# Side-chain swaps in a minibinder against a MarR family protein from Nocardia cyriacigeorgica

The surface covered by the binder was mostly helical, with aliphatic and aromatic side chains interspersed with charged residues and short loops. It belonged to a putative transcriptional regulator of the MarR family from Nocardia cyriacigeorgica. The starting design, a minibinder of 63 residues, met this surface mainly through the second of its three helices.

Target sequence: MASELGISETLERFLTGLFSASRSGGADRLVELDLSLSQARTLFVLGHDDRQQLPIHTIAERLSLSVTAAGRNVDRLVRLGLLTRDESPEDRRVKLVGLSAQGREVIRDQMMCHREAIDRLVERLPDSVRDDLHAALIGVLDSGALASVQSIPAVSTGDPS

Starting binder sequence: MTKEEVLRFVAKVLKKQFEEFVKNSGGDEKEIKRELFKYMSALSYVAKLLGMDSDEPFDEFLQ

Here is the predicted structure of the unmutated complex.
């Protein structure tokens, strides 16, 4: 059945299945808070590095919003307790925006949901299918077809010593 | 393929899935938003793994 599909369609179906298996963790929270799409994007941009703090004009630039619209998004998210706004230690007139503890939790919950879905899918595979998939994925990564992908964590770097 | 091309490919796949979900949803706004946010977070997750800023492919879901 799957072997009659072209490899591109097979890959698309795999990706769809992978992300459809994700729980709605952080997404449920965002819907319950009645965030606009633009406000959710603001939260995700800051979640890219959950320790970063950015001035509002940088947030606006990354989201292709006016500074006024980015400011309104930040104001709402601060009121909801998802972002913080602090004075720069070097220039008290500059406001730096970052994730609050609750904001980091929302982002972490979403990232964990996707990672958990990957783990569950892989763990449910028969051993031989999992081994074949792993070998094929290593071949793809080694081929240079994905020229920018080299940040795969070396989780087996732990020496028993 | 560049990391931007990889992310754009993933965005295209997820957008197709989202559009099919909307077509079959009967217009339930909360469910549509929930599914949209799930796929936006999936794109953000992939962008983070690729070491990207992740802004550009979100435009496909904002239209």
């Amino acid at each position: 059945m799957a072997s009659e599909l072209g490899i591109s369609e097979t890959l698309e179906r795999f990706l769809t299945g992978l992300f459809s298996a994700s729980r709605s963790g952080g997404a449920d929270r965002l819907v319950e808070l009645d965030l606009s799409l633009s406000q959710a994007r603001t939260l995700f941009v800051l979640g890219h590095d959950d320790r970063q703090q950015l001035p509002i004009h940088t947030i606006a630039e990354r989201l292709s919003l006016s500074v006024t619209a980015a400011g309104r998004n930040v104001d709402r998210l601060v009121r909801l307790g998802l972002l913080t706004r602090d004075e720069s230690p070097e220039d008290r007139r500059v406001k730096l925006v970052g994730l609050s503890a609750q904001g980091r939790e929302v982002i972490r919950d979403q990232m964990m949901c996707h990672r958990e879905a990957i783990d569950r899918l892989v763990e449910r595979l028969p051993d031989s299918v999992r081994d074949d998939l792993h070998a094929a994925l290593i071949g793809v990564l080694d081929s240079g077809a994905l020229a920018s992908v080299q940040s795969i964590p070396a989780v087996s770097t732990g020496d028993p010593s | 393929m560049t990391k931007e091309e990889v992310l754009r490919f993933v965005a295209k796949v997820l957008k197709k899935q989202f559009e099919e979900f909307v077509k079959n949803s009967g217009g339930d706004e909360k469910e549509i938003k929930r599914e949209l946010f799930k796929y936006m977070s999936a794109l953000s997750y992939v962008a983070k793994l690729l070491g990207m800023d992740s802004d550009e492919p979100f435009d496909e879901f904002l239209q």

All structures and effects on binding described here were computed, and none was measured in a laboratory. Each trial applied one or two swaps to the best binder so far, called the reference, and was compared with it.

## Trial 1: L36N + M52I

L36N + M52I was predicted to be harmless, with no clear benefit. In helix 2, asparagine rested against target L37 as leucine had, while loop residue 52 only grazed target H48 with either side chain. The unchanged contacts were consistent with the outcome, and the starting design remained the reference.

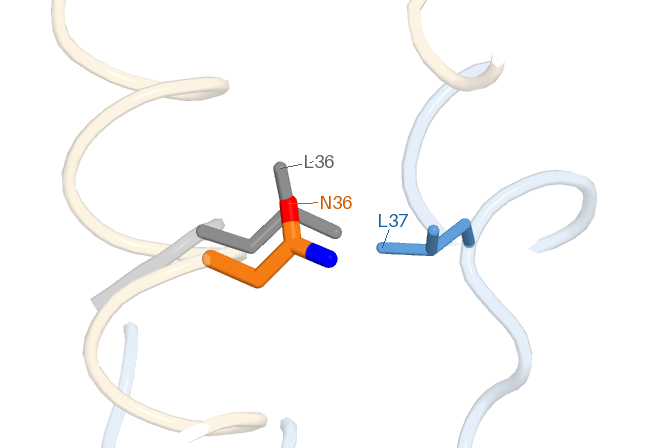
L36N beside target L37, with the old side chain in gray, the new one in orange and the target in blue. Only one of the repeated predictions is pictured each time, with dashes for its possible hydrogen bonds; only those that persist from model to model count as bonds in the text.

## Trial 2: E35R + D55S

With E35R + D55S the modelled interface improved, and both swaps were carried forward. In helix 2, R35 brushed target S20, whereas glutamate had had no stable partner. In helix 3, S55 gave up the aspartate's contact with target R62. Binder Y39 also settled against target F19. This aromatic contact may have contributed, but neither swap could be credited separately.

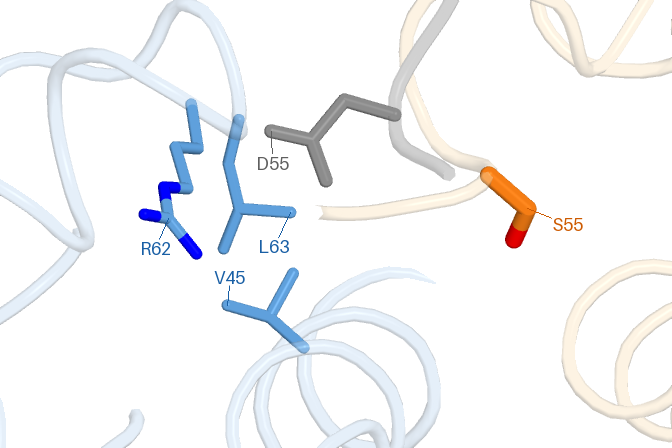
D55S with target V45, R62 and L63.

## Trial 3: V6M + M52S

V6M + M52S underperformed in silico and was discarded. Methionine at position 6 of helix 1 made fuller contact with target L146 than valine had. Loop residue 52 kept its hydrogen bond to target H48, which came from the binder's backbone. These contacts did not explain the decline.

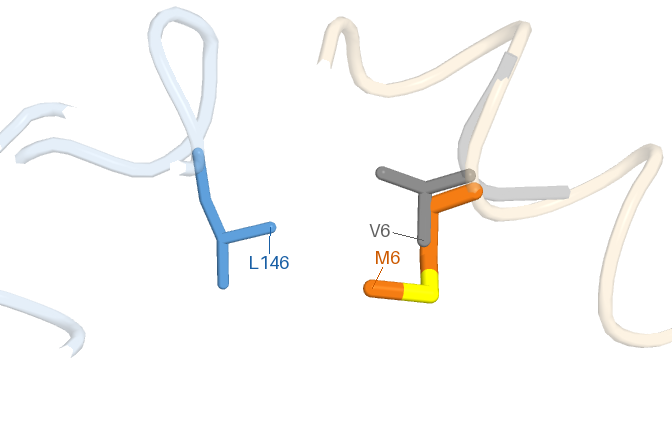
V6M next to target L146.

## Trial 4: Y45Q

Y45Q was predicted to weaken binding and was not kept. The helix 2 tyrosine had lain across target M111, H114, R115 and I118, of which glutamine retained only M111. Despite some new contacts elsewhere, hydrogen bonds from binder M1 to target A145 and from binder Y39 to target S20 also disappeared. A narrow polar side chain probably could not replace a broad ring on this partly hydrophobic patch.

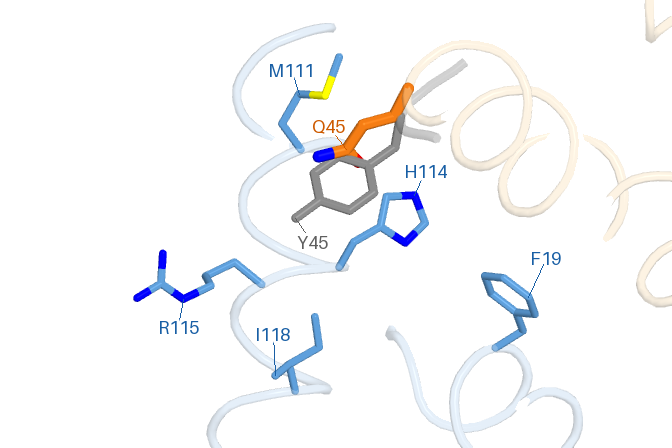
Y45Q among target F19, M111, H114, R115 and I118.

## Trial 5: V13K

V13K made the design far less likely to bind, by the model, and valine was retained. The lysine, in helix 1, preserved the contact with target E12 and added a salt bridge to it. However, binder F9 left target L15, and binder L14 and Y39 left target F19, although binder Y45 gained contact with that ring. The charge pair apparently did not repay the disturbance of the surrounding hydrophobic packing.

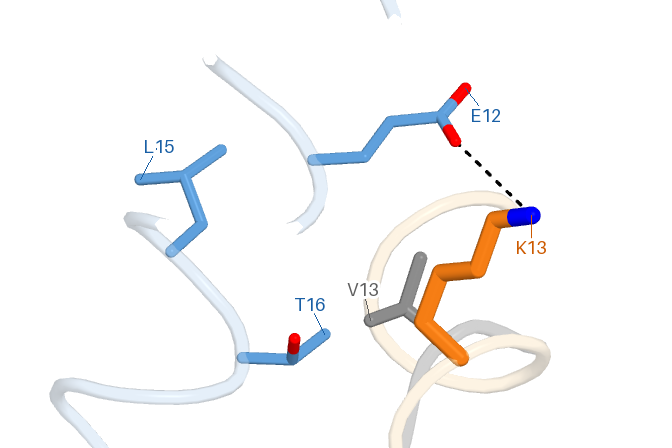
V13K with target E12, L15 and T16.

## Trial 6: A42L

The modelled interface deteriorated with A42L, so the reference stood. Like alanine, leucine at this helix 2 position touched target F19 and H114, but its backbone no longer hydrogen-bonded to H114, and binder Y39 lost contact with target F19. A small side chain probably allowed the helix to approach the target more closely.

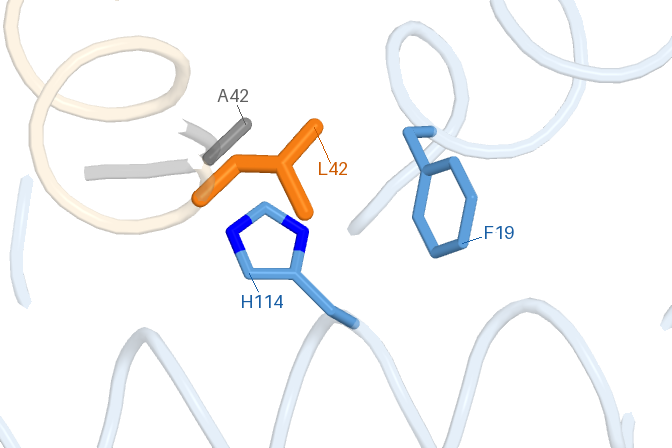
A42L beside target F19 and H114.

## Trial 7: Q17D + M40L

Q17D + M40L outperformed the reference in silico and replaced it. In helix 1, residue 17 stayed against target T16. In helix 2, methionine had reached target L37, A40, R41 and F44, whereas leucine engaged only F44. Binder K38 and Y39 came to rest on target S20, though Y39 lost its hydrogen bond there. The less flexible leucine may have seated the helix better, but the contacts gave no clear explanation and neither swap was tested alone.

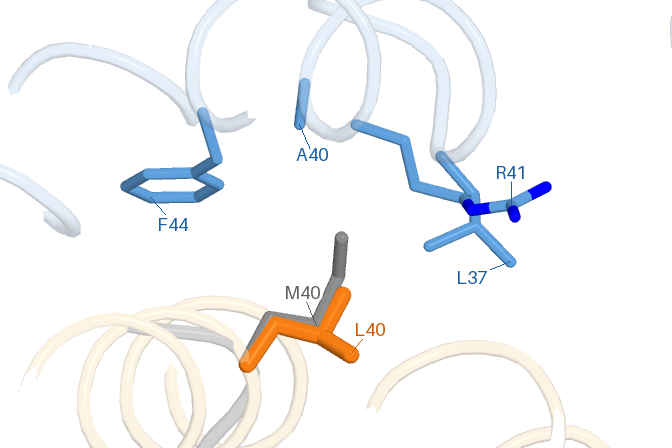
M40L with target L37, A40, R41 and F44.

## Trial 8: D17L + S41Y

D17L + S41Y was predicted to be very harmful and was dropped. Binder L17 touched target F19 as well as T16. In helix 2, Y41 kept the serine's contacts with target F44 and Q110 and extended to I107 and M111, but it met H114 without the former hydrogen bond. Binder M1 also detached from target A145 and L146. The larger side chains may have crowded the interface and shifted the binder, although their separate effects were unresolved.

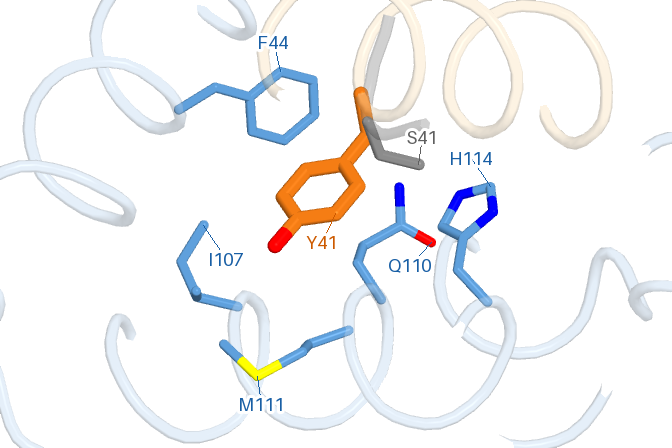
S41Y among target F44, I107, Q110, M111 and H114.

## Trial 9: Y39N

By the model, Y39N left the design less likely to bind, and it was not adopted. The helix 2 tyrosine had leaned on target F19 and S20, while asparagine made no lasting contact with the target. The short amide probably could not span the gap, and a new hydrogen bond from binder R35 to target S20 did not appear to compensate.

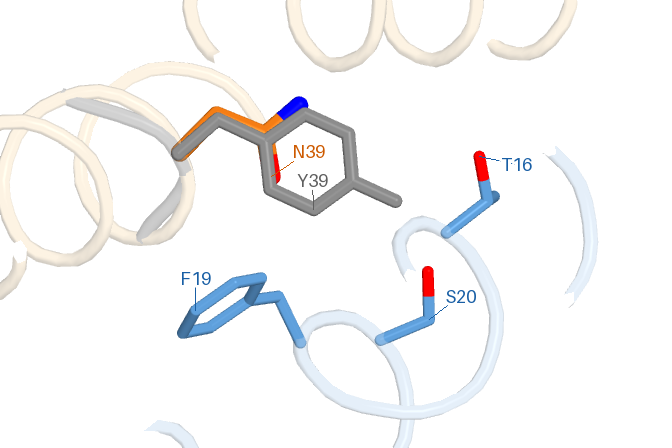
Y39N with target T16, F19 and S20.

## Trial 10: M1Y + Y39T

The modelled interface deteriorated sharply with M1Y + Y39T, and neither swap was kept. At the binder's N terminus, tyrosine preserved the main-chain hydrogen bond with target A145 and the contact with target L146. Binder T39, like asparagine before it, lost target F19 and S20, and binder K38 stopped leaning on S20. The missing ring at position 39 was a plausible cause, but a cost from M1Y could not be excluded.

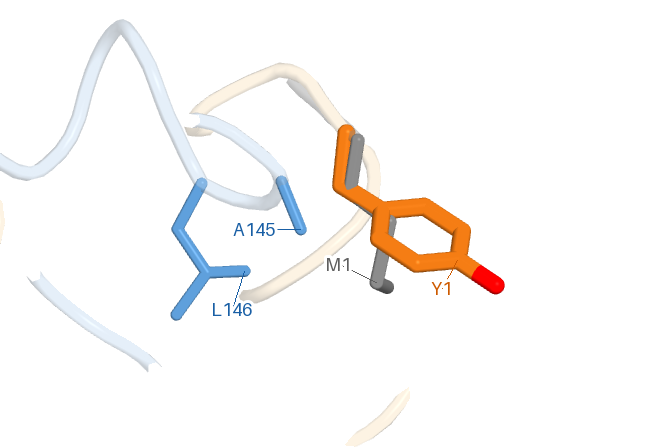
M1Y beside target A145 and L146.

## Trial 11: Y45K

Y45K was predicted to weaken binding greatly and was rejected. Tyrosine had covered target M111, H114 and I118 in this reference, and lysine reached only M111. As with glutamine, a flexible chain seemed a poor substitute for the ring. A positive charge near hydrophobic residues and target R115 may have added to the penalty.

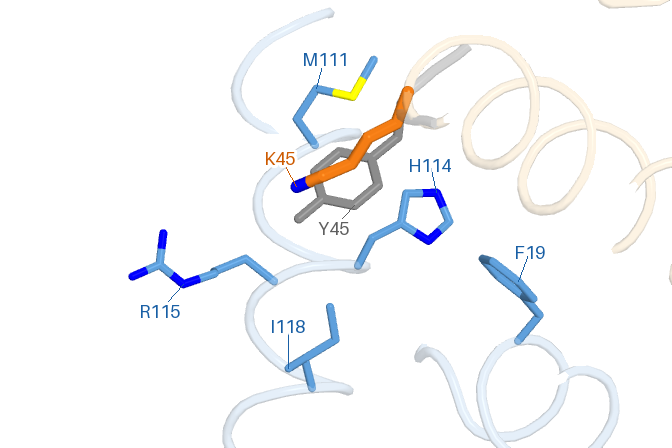
Y45K among target F19, M111, H114, R115 and I118.

## Trial 12: S44L

S44L was predicted to be helpful and entered the reference. The helix 2 serine had only skimmed target F44 and M111, whereas leucine nestled against target G47, H48, I107 and M111. Binder K48 and S54 gained hydrogen bonds with target H48, and binder F37 reached target L35. Leucine probably filled a partly hydrophobic space that serine had left vacant.

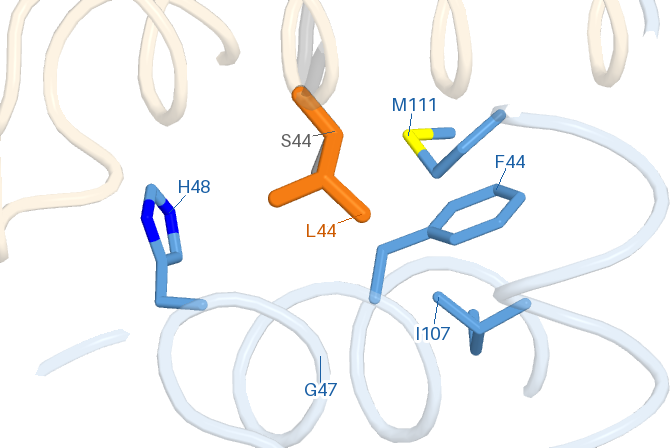
S44L with target F44, G47, H48, I107 and M111.

## Trial 13: S55E

S55E was predicted to strengthen binding and was carried forward. Serine in helix 3 had made only marginal contact with target V45, H48 and R62. Glutamate lay against target V45 and R62, hydrogen-bonded to H48 and formed a salt bridge with R41. Binder D53 and F58 also moved onto target H48, while F58 left target F44 and binder S54 lost its hydrogen bond. The starting aspartate at position 55 had formed no such bridge, so reach probably mattered along with charge.

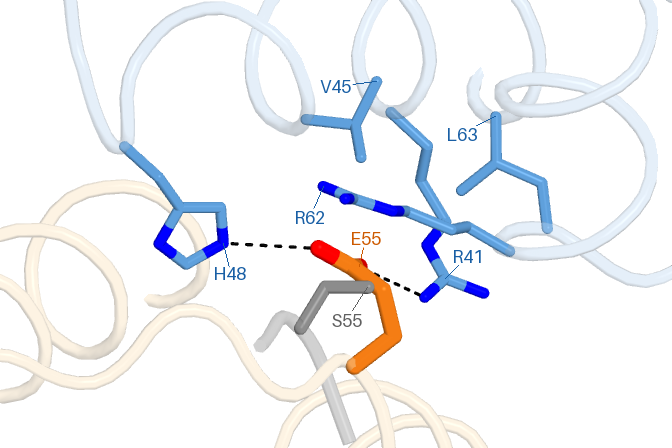
S55E among target R41, V45, H48, R62 and L63.

## Trial 14: L14I + Y39N

L14I + Y39N underperformed by a wide margin in silico, leaving the reference unchanged. In helix 1, isoleucine lost the leucine's contact with target F19, and N39 again reached neither target F19 nor S20. Binder V46 withdrew from F19 too, so this ring lost much of its cover. Y39N alone had been less damaging, which suggested an added cost from the beta-branched isoleucine, although that trial used an earlier reference.

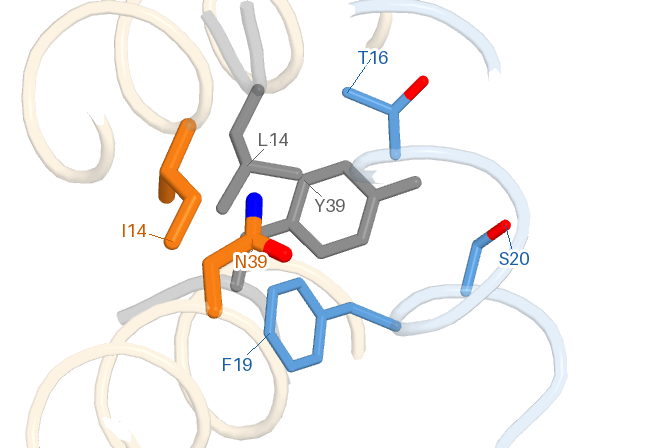
L14I + Y39N with target T16, F19 and S20.

## Trial 15: R34Y

R34Y was predicted to be harmful, and arginine stayed. From helix 2, it had touched target S24 and formed a salt bridge with target D28. Tyrosine spread over target R23, S24, A27 and D28 and hydrogen-bonded to the S24 backbone, but it could not pair charges. New salt bridges appeared elsewhere, while binder F37 lost target A27 and binder L44 lost target I107. The broader contact apparently did not make up for the D28 bridge and the loosened packing.

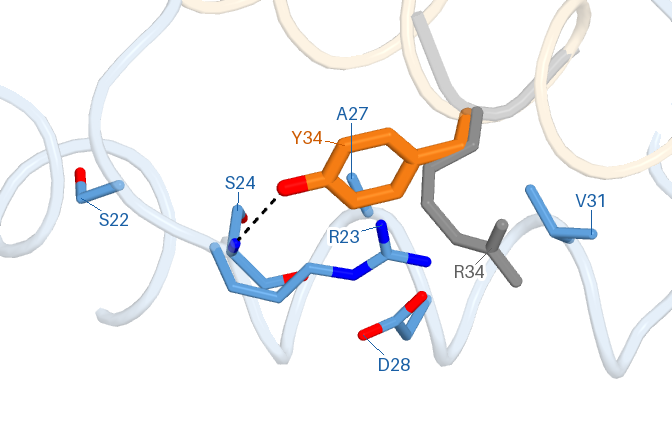
R34Y among target S22, R23, S24, A27, D28 and V31.

## Trial 16: F37H

With F37H the design was less likely to bind, by the model, and the swap was discarded. The helix 2 phenylalanine had occupied a hydrophobic pocket formed by target A27, L30, V31, L35 and A40. Histidine kept only A27 and L30. Its smaller, more polar ring probably filled the pocket less well and was more costly to bury.

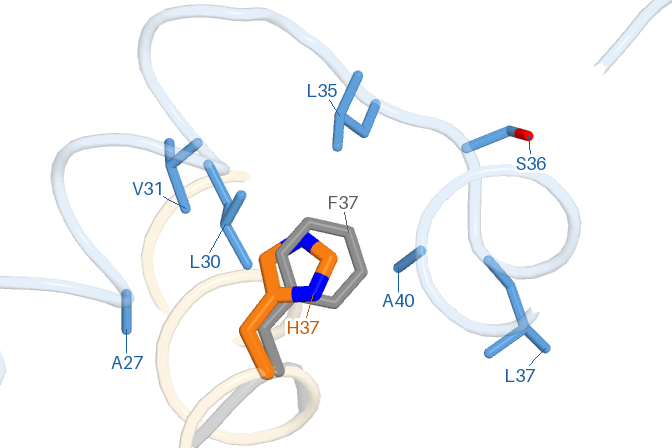
F37H with target A27, L30, V31, L35, S36, L37 and A40.

## Trial 17: D53E

D53E underperformed in silico and was not retained. Aspartate, in the loop before helix 3, had sat against target H48, which glutamate scarcely reached. Binder E55 lost its contact with target V45 and its hydrogen bond to target H48, and binder F58 shifted from H48 back to target F44. Since the charge was unchanged, the extra methylene group probably upset the local fit.

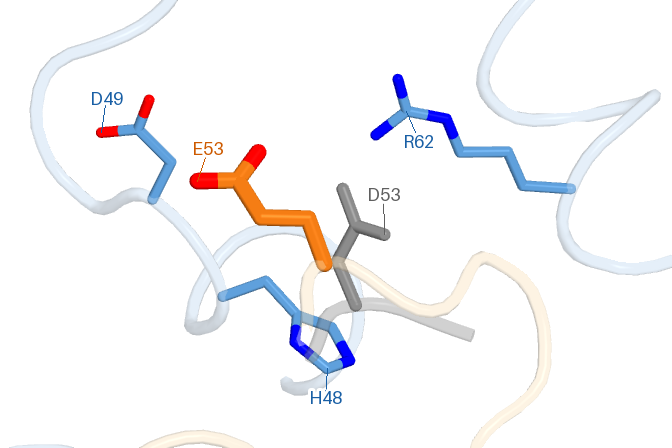
D53E beside target H48, D49 and R62.

## Trial 18: F37L + Y45F

The modelled interface deteriorated severely with F37L + Y45F, and the reference was kept. Binder L37, like histidine earlier, held target A27 and L30 but lost V31, L35 and A40. Binder F45 preserved the tyrosine's contacts and added target F19. The contacts pointed toward the underfilled pocket at position 37, but a role for the missing tyrosine hydroxyl could not be ruled out.

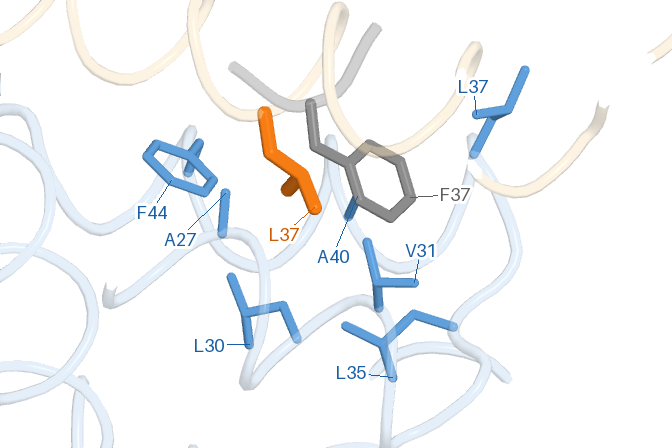
F37L with target A27, L30, V31, L35, L37, A40 and F44.

## The final design

The best design overall came from trial 13. It differed from the start by Q17D + E35R + M40L + S44L + D55E, with position 55 having passed through serine. It far outperformed the starting design in silico, and its interface was predicted with confidence.

Final binder sequence: MTKEEVLRFVAKVLKKDFEEFVKNSGGDEKEIKRRLFKYLSALLYVAKLLGMDSEEPFDEFLQ

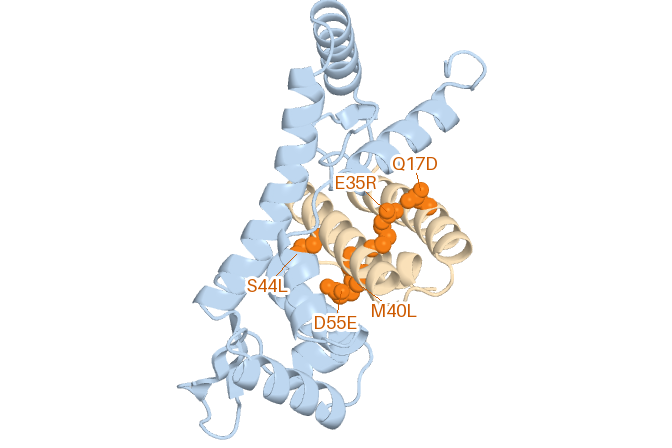
The whole final complex, with the target in pale blue, the binder in pale orange and side chains that differ from the start as orange spheres.

## What the predictions favored

The predictions favored an interface built on binder helix 2, with large aromatic side chains at positions 37, 39 and 45. Phenylalanine at 37 filled the pocket around target L30, V31 and L35. Tyrosine at 39 joined binder L14 in covering target F19, and tyrosine at 45 spanned the patch from target M111 to I118. Leucine was preferred to serine at binder position 44, facing target I107 and M111. Binder S41 and A42 appeared best left small, keeping their hydrogen bonds to target H114. Binder D17, R35 and L40 were compatible with this interface, but each arrived in a paired swap, so its own value remained uncertain.

Charged side chains were favored where they reached a partner while preserving nearby packing: binder R34 opposite target D28, and binder E55 opposite target R41 and H48. At binder position 53, the shorter aspartate was preferred to glutamate.

The predictions argued against smaller or more polar replacements for the aromatic anchors, added bulk at binder position 42 and possibly 41, and lysine in place of binder V13. A new salt bridge or a wider contact area was no assurance of stronger predicted binding when it displaced interactions already in place.